# Mutating a nanobody against a Ligilactobacillus DUF2969 family protein

Target, a DUF2969 family protein from Ligilactobacillus: MSKKDKNIQITEREKMVDGKLISELVTARGDVIGTVLENEARFKAVLPEGEDFVLPTREEAYGCILREYHLHHG

Starting nanobody, numbered sequentially along the chain: QVQLVESGGGLVQPGGSLRLSCAASGFTISDYVMAWFRQAPGKEREGVSWLRGEYGIQTYVDSVKDRFTISRHNANNTVYLQMNMLKPEDTAIYYCAAGEVNSLLRRPSEVLYWGQGTQVTVSS

Computed backbone of the complex, before any changes:
């Protein structure tokens, strides 16, 4: 059983804002750990403190947020 | 050979609980978006919950949020749907589904693999 299965469960909350899909990644406690925005077939991962990264796929944007979260919490 | 096999459906009274299982073979579930869809009598098949890729990110439609929990056990390649506080409107055939990891997997047309479905009936 992996440590991921024991430690952190992340829920995505999706919103449509002005025709754009915005996805908030949220812990079980309700903390937003990052946001993913889709723009022109690219994905922007936005961290809570404002730093952002542009990635070519949705999965990579999720990974960016989760890796930054683990670096600060693990 | 890819296969998805659902189990755990049944008849339950309002307020009750059921746990659905979806055993997958022929692929690794953490490389995909795994989902539960449901189809009520006379209605279109609709997505209910998603478990996305390596990171296991969960998504739910509003009508089941806080009542249903999607999860998985990677060693057994099995996805689960824990359904609590069941209502008559949850009555449906529930289907396990898999799609490409970068897909939103909102529409049935995006699904790569379907299970055969398991009936859930919520009735007093």
């Amino acid at each position: 059983m992996s440590k991921k299965d024991k430690n952190i469960q992340i829920t995505e909350r999706e919103k449509m804002v002005d025709g754009k899909l915005i996805s908030e990644l949220v812990t079980a406690r309700g903390d937003v750990i990052g946001t993913v925005l889709e723009n022109e077939a690219r994905f922007k991962a936005v961290l809570p403190e404002g730093e952002d990264f542009v990635l070519p796929t949705r999965e990579e944007a999720y990974g960016c947020i989760l890796r930054e979260y683990h670096l600060h919490h693990g | 050979q890819v296969q998805l096999v659902e189990s755990g459906g049944g008849l339950v009274q309002p307020g009750g609980s059921l746990r659905l299982s979806c055993a997958a073979s022929g692929f690794t579930i953490s490389d995909y978006v795994m989902a539960w869809f449901r189809q009520a009598p006379g209605k279109e098949r609709e997505g209910v919950s998603w478990l996305r890729g390596e990171y296991g990110i969960q998504t739910y439609v509003d009508s089941v949020k806080d009542r249903f929990t999607i999860s998985r056990h990677n060693a057994n390649n099995t996805v689960y749907l824990q359904m609590n506080m069941l209502k008559p409107e949850d009555t449906a055939i529930y289907y396990c589904a898999a799609g490409e990891v970068n897909s939103l997997l909102r529409r049935p047309s995006e699904v790569l693999y379907w299970g055969q479905g398991t009936q859930v009936t919520v009735s007093s």

All structures and binding effects here are computed rather than measured, and may be mistaken.

## The CDR2 and CDR3 contacts

What does N102L do in CDR3, where the binder's Asn102 hydrogen-bonds through its backbone to target Arg58 and also bonds to the backbone of target Glu59?

Result: The mutant ranks far worse than the starting design, which remains the best design so far. No reliable complex is predicted, perhaps because leucine has no polar group to offer the target's backbone.

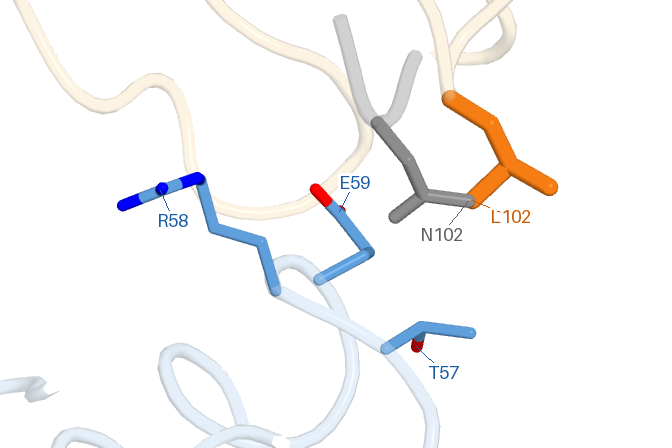
N102L beside target Thr57, Arg58 and Glu59, with the old side chain in gray, the new one in orange and target residues in blue. These views use one predicted model apiece and draw its polar contacts as dashes; a bond that most other predictions lack is treated as absent in the text.

In CDR2, the binder's Glu54 makes a backbone hydrogen bond to target Glu59, with their negative charges close together. How does the charge reversal E54K fare?

Result: It ranks about the same and is not kept. The like-charge pairing disappears and the backbone bond stays, suggesting that the repulsion costs little.

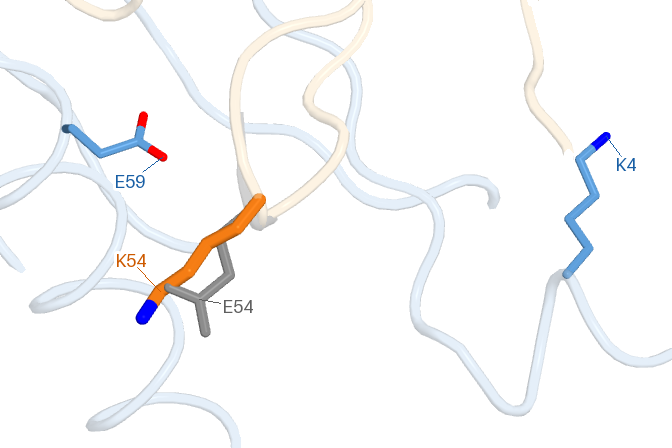
E54K with target Lys4 and Glu59.

The binder's Arg52, also in CDR2, forms a salt bridge with target Glu12 and rests against target Tyr62. What follows from R52H?

Result: This mutant ranks lower, so arginine stays. His52 still touches Tyr62 but makes no salt bridge, probably because it is shorter and mostly uncharged. In CDR3, Asn102 also loses its bond to the backbone of target Glu59.

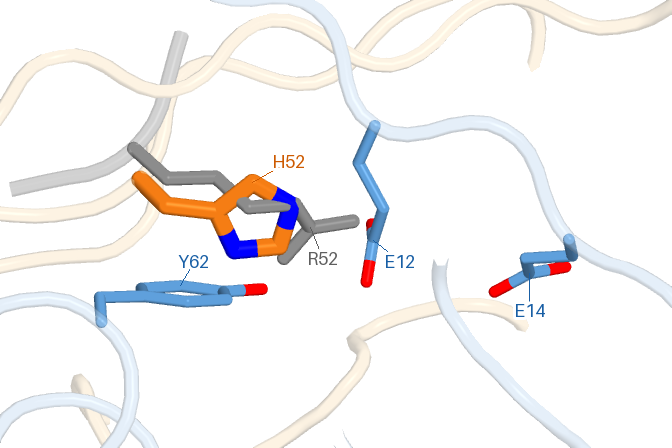
R52H with target Glu12, Glu14 and Tyr62.

Gly53 in CDR2 only grazes target Glu59, while Leu104 in CDR3 lies against target Leu21 and Arg58. What happens with G53F and L104I together?

Result: The pair ranks far worse and is dropped, with no dependable placement on the target. Phenylalanine may crowd the loop, or isoleucine's branching may fit poorly, but the two effects cannot be separated.

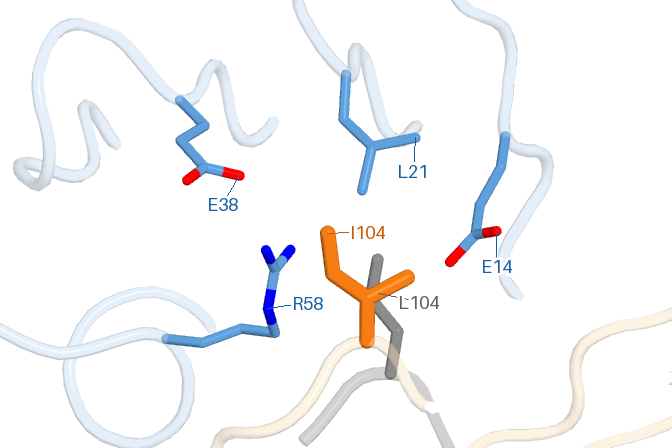
L104I with target Glu14, Leu21, Glu38 and Arg58.

Thr59 in CDR2 hydrogen-bonds to target Glu12. How does T59I compare?

Result: It ranks worse, and threonine is retained. Ile59 touches Glu12 without bonding to it, and binder Tyr55 loses contact with target Glu59. A hydroxyl likely suits the Glu12 carboxylate better than a hydrocarbon does.

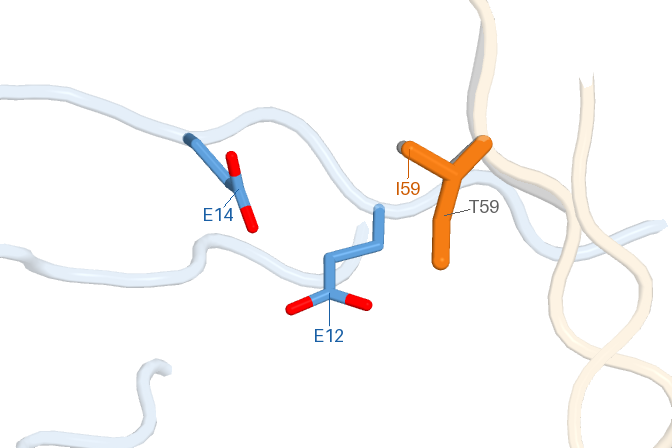
T59I with target Glu12 and Glu14.

G53R and N102K add positive charges to the binder where Gly53 skims target Glu59 and Asn102 bonds to target Arg58 and Glu59. What is their joint effect?

Result: The double mutant ranks far lower and is discarded. No trustworthy complex emerges, despite the acidic neighbor. Long side chains may not fit here, though neither mutation can be blamed individually.

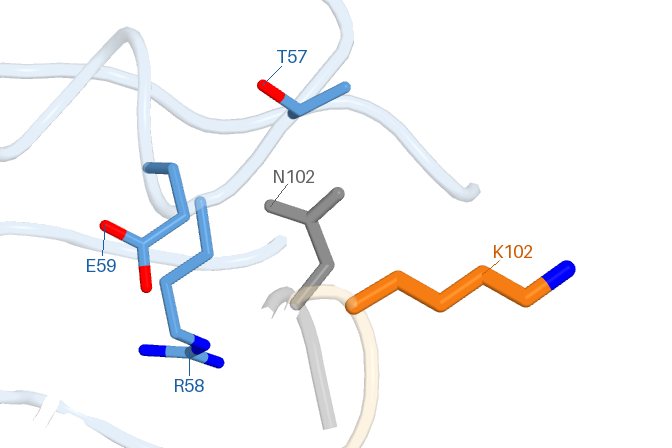
N102K with target Thr57, Arg58 and Glu59.

What if E54Q neutralizes binder Glu54, whose backbone bonds to the similarly charged target Glu59?

Result: The ranking is essentially unchanged, and Glu54 stays. Gln54 preserves the backbone bond, and binder Asn102 gains contact with target Thr57. With acidic, basic and neutral residues faring alike, charge seems unimportant here.

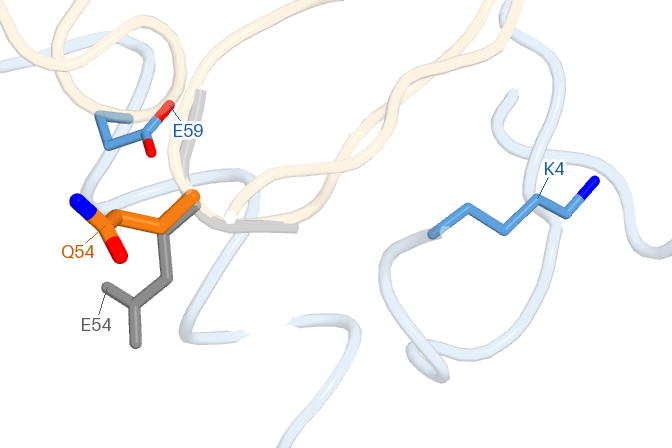
E54Q with target Lys4 and Glu59.

Tyr55 in CDR2 lies along a target helix, touching Glu59, Tyr62, Gly63 and Leu66. What does Y55V do?

Result: Valine ranks far worse and is not adopted. The binder can no longer be placed with confidence. A short side chain that branches next to the backbone probably cannot reach across this patch.

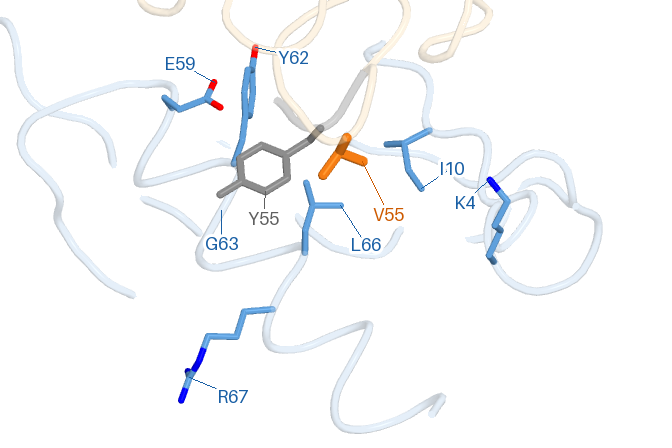
Y55V with target residues including Glu59, Tyr62, Gly63 and Leu66.

Ser103 in CDR3 has only a glancing contact with target Arg58. How does S103R fare?

Result: It ranks lower, so serine remains. Arg103 finds no lasting partner on the target. Repulsion from Arg58 is conceivable, but the contacts do not explain the decline.

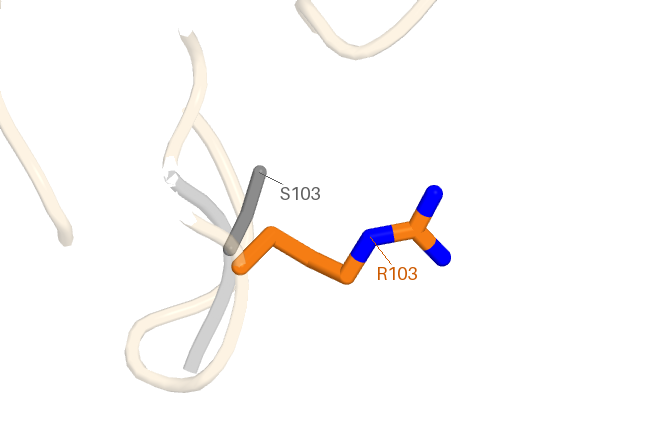
Close-up of S103R, with no target residue near enough to draw.

N102S puts a smaller polar residue where binder Asn102 bonds to target Arg58 and Glu59. What happens?

Result: The mutant ranks worse and is set aside. Ser102 makes no consistent target contact, and neighboring Val101 loses its contact with target Glu59. Taken with the leucine and lysine mutants, this suggests that both asparagine's length and its amide matter.

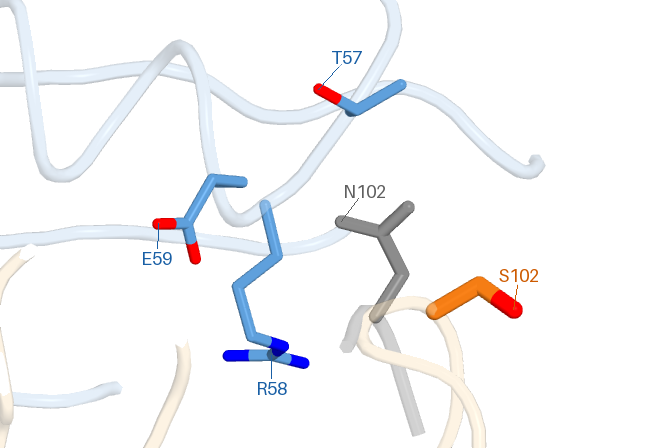
N102S with target Thr57, Arg58 and Glu59.

## Along the target's strands

Gly56 in CDR2 just brushes target Ile10. What comes of adding a side chain with G56L?

Result: Leucine ranks lower, and glycine stays. Leu56 still hardly reaches Ile10. Binder Ile57 and Thr59 gain some packing, but binder Arg52 loses its salt bridge to target Glu12 and sits near the positive target Arg58. Replacing the flexible glycine may shift the loop.

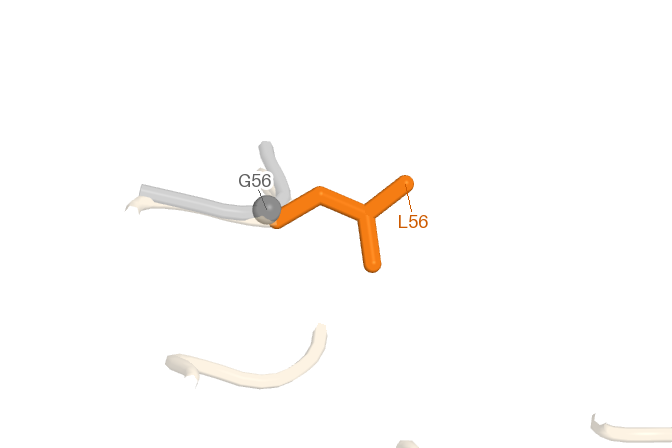
Close-up of G56L, with no target residue within drawing range.

Ile57 in CDR2 nestles among target Ile10, Glu12, Leu25 and Tyr62. What is the effect of I57D?

Result: It ranks far worse and is rejected, yielding no convincing complex. The likely cause is a negative charge placed in a largely hydrophobic site, next to the acidic Glu12.

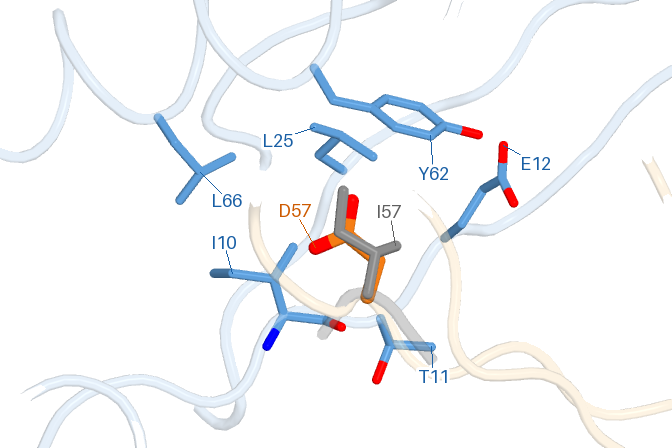
I57D laid onto the earlier design's pose, with target Ile10, Thr11, Glu12, Leu25, Tyr62 and Leu66.

How does L104H compare, replacing the CDR3 leucine that rests on target Leu21 and Arg58?

Result: The mutant ranks better and becomes the best design so far. His104 keeps those contacts while also touching and hydrogen-bonding to target Glu14. Elsewhere, binder Asn102 meets target Thr57, and binder Arg52 comes near target Arg58. A ring that can both pack and hydrogen-bond appears to suit this partly hydrophobic, partly charged surface.

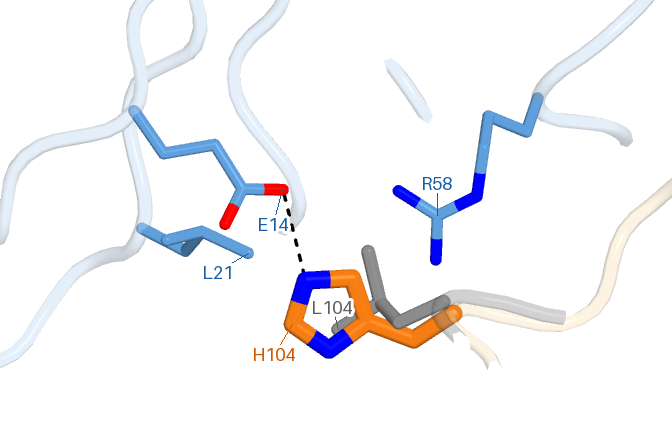
L104H with target Glu14, Leu21 and Arg58.

With His104 in place, Gln58 in CDR2 hydrogen-bonds to target Gln9 and Thr11 and pairs backbone to backbone with target Ile10 and Glu12. What does Q58T do?

Result: It ranks higher and is carried forward with L104H. Thr58 makes the same bonds, and the backbone of binder Gly56 gains one to Gln9. Target Glu59 is no longer close to the charge of binder Glu54, and loses its packing with binder Tyr55. Threonine favors extended strands, so it may steady the backbone pairing.

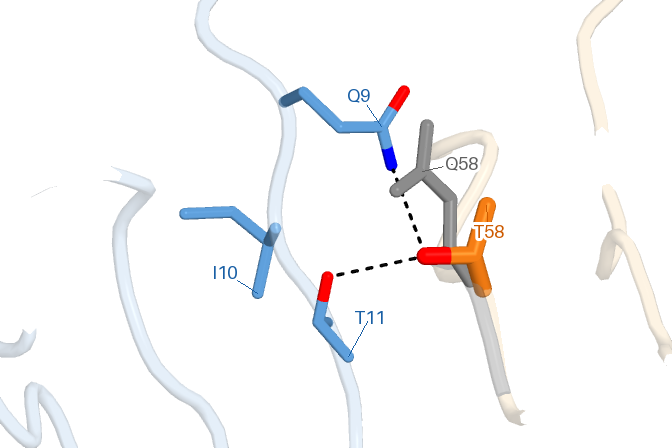
Q58T with target Gln9, Ile10 and Thr11.

## On the target's helix

Binder Tyr55 now touches target Tyr62, Gly63 and Leu66, while Leu112 in CDR3 has no regular target contact. What happens when Y55L and L112E are combined?

Result: The pair ranks better, and both mutations join the best design so far. Leu55 covers the same helix residues plus Glu59, while Glu112 makes no lasting contact. Binder Arg52 switches its salt bridge from target Glu12 to Glu59, and binder Arg106 picks up Glu12. Binder Glu54 loses its backbone bond to Glu59, and binder Asn102 loses a bond to the backbone of target Arg58.

Leucine reaches farther than valine, which may let it cover the helix. However, neither mutation is tested alone, so the gain belongs to the pair.

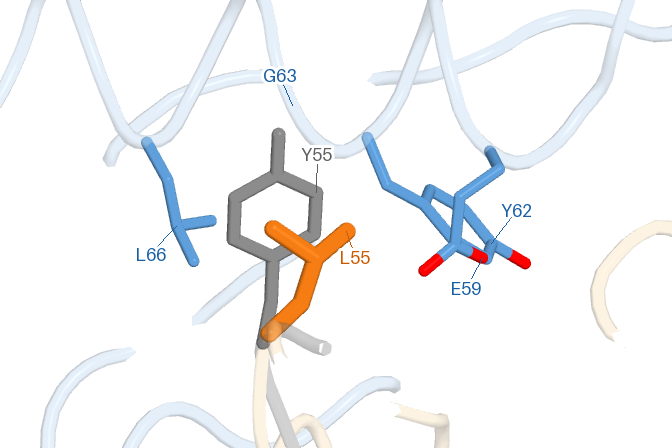
Y55L with target Glu59, Tyr62, Gly63 and Leu66.

Val101 in CDR3 leans against target Glu59. How does V101S fare?

Result: It ranks about level with the best design so far, which keeps valine. Ser101 scarcely meets Glu59, and binder Asn102 loses its hydrogen bonds to target Arg58 and Glu59. The contacts leave unexplained why these losses cost so little.

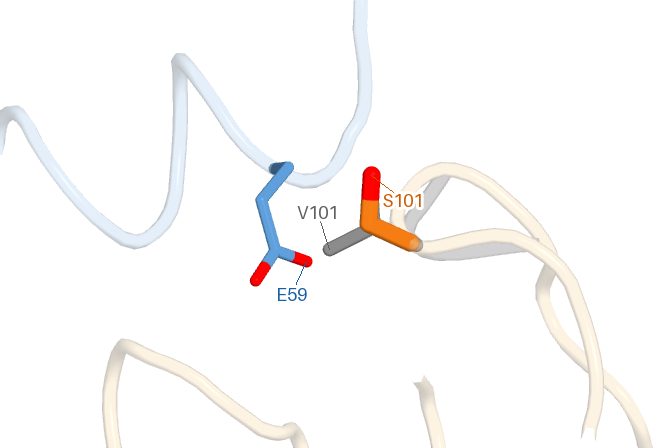
V101S with target Glu59.

## The whole interface

The best design overall carries Y55L, Q58T, L104H and L112E. It ranks far better than the start, and its interface is predicted with confidence.

Final sequence: QVQLVESGGGLVQPGGSLRLSCAASGFTISDYVMAWFRQAPGKEREGVSWLRGELGITTYVDSVKDRFTISRHNANNTVYLQMNMLKPEDTAIYYCAAGEVNSHLRRPSEVEYWGQGTQVTVSS

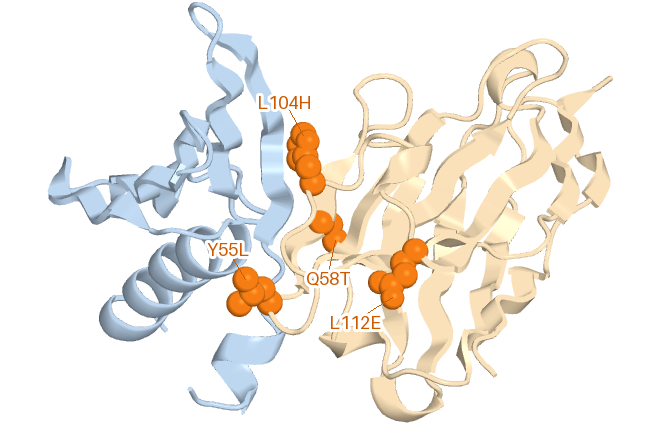
The final complex, with the target in pale blue, the binder in pale orange and side chains that differ from the start as orange spheres.

The predictions favor a binder whose CDR2 pairs with the target strand at Ile10 and Glu12, with threonine at binder position 58 and a hydroxyl at 59 to bond with Glu12. Beside this pairing, they favor hydrophobic side chains: isoleucine at 57, between the target's strands and helix, and a residue at 55 long enough to span the helix face, such as leucine or tyrosine.

Around that center, the preferred binder residues are polar. Arg52 and Arg106 meet the target's glutamates, Asn102 fits against target Thr57, Arg58 and Glu59, and His104 combines packing with a bond to target Glu14. Binder position 54 tolerates different charges, and 101 accepts serine.

In the binder, the predictions argue against aspartate at 57, valine at 55, histidine at 52, isoleucine at 59, arginine at 103 and replacing Asn102. They also favor keeping Gly56, and possibly Gly53, although bulky residues at 53 appear only alongside other mutations.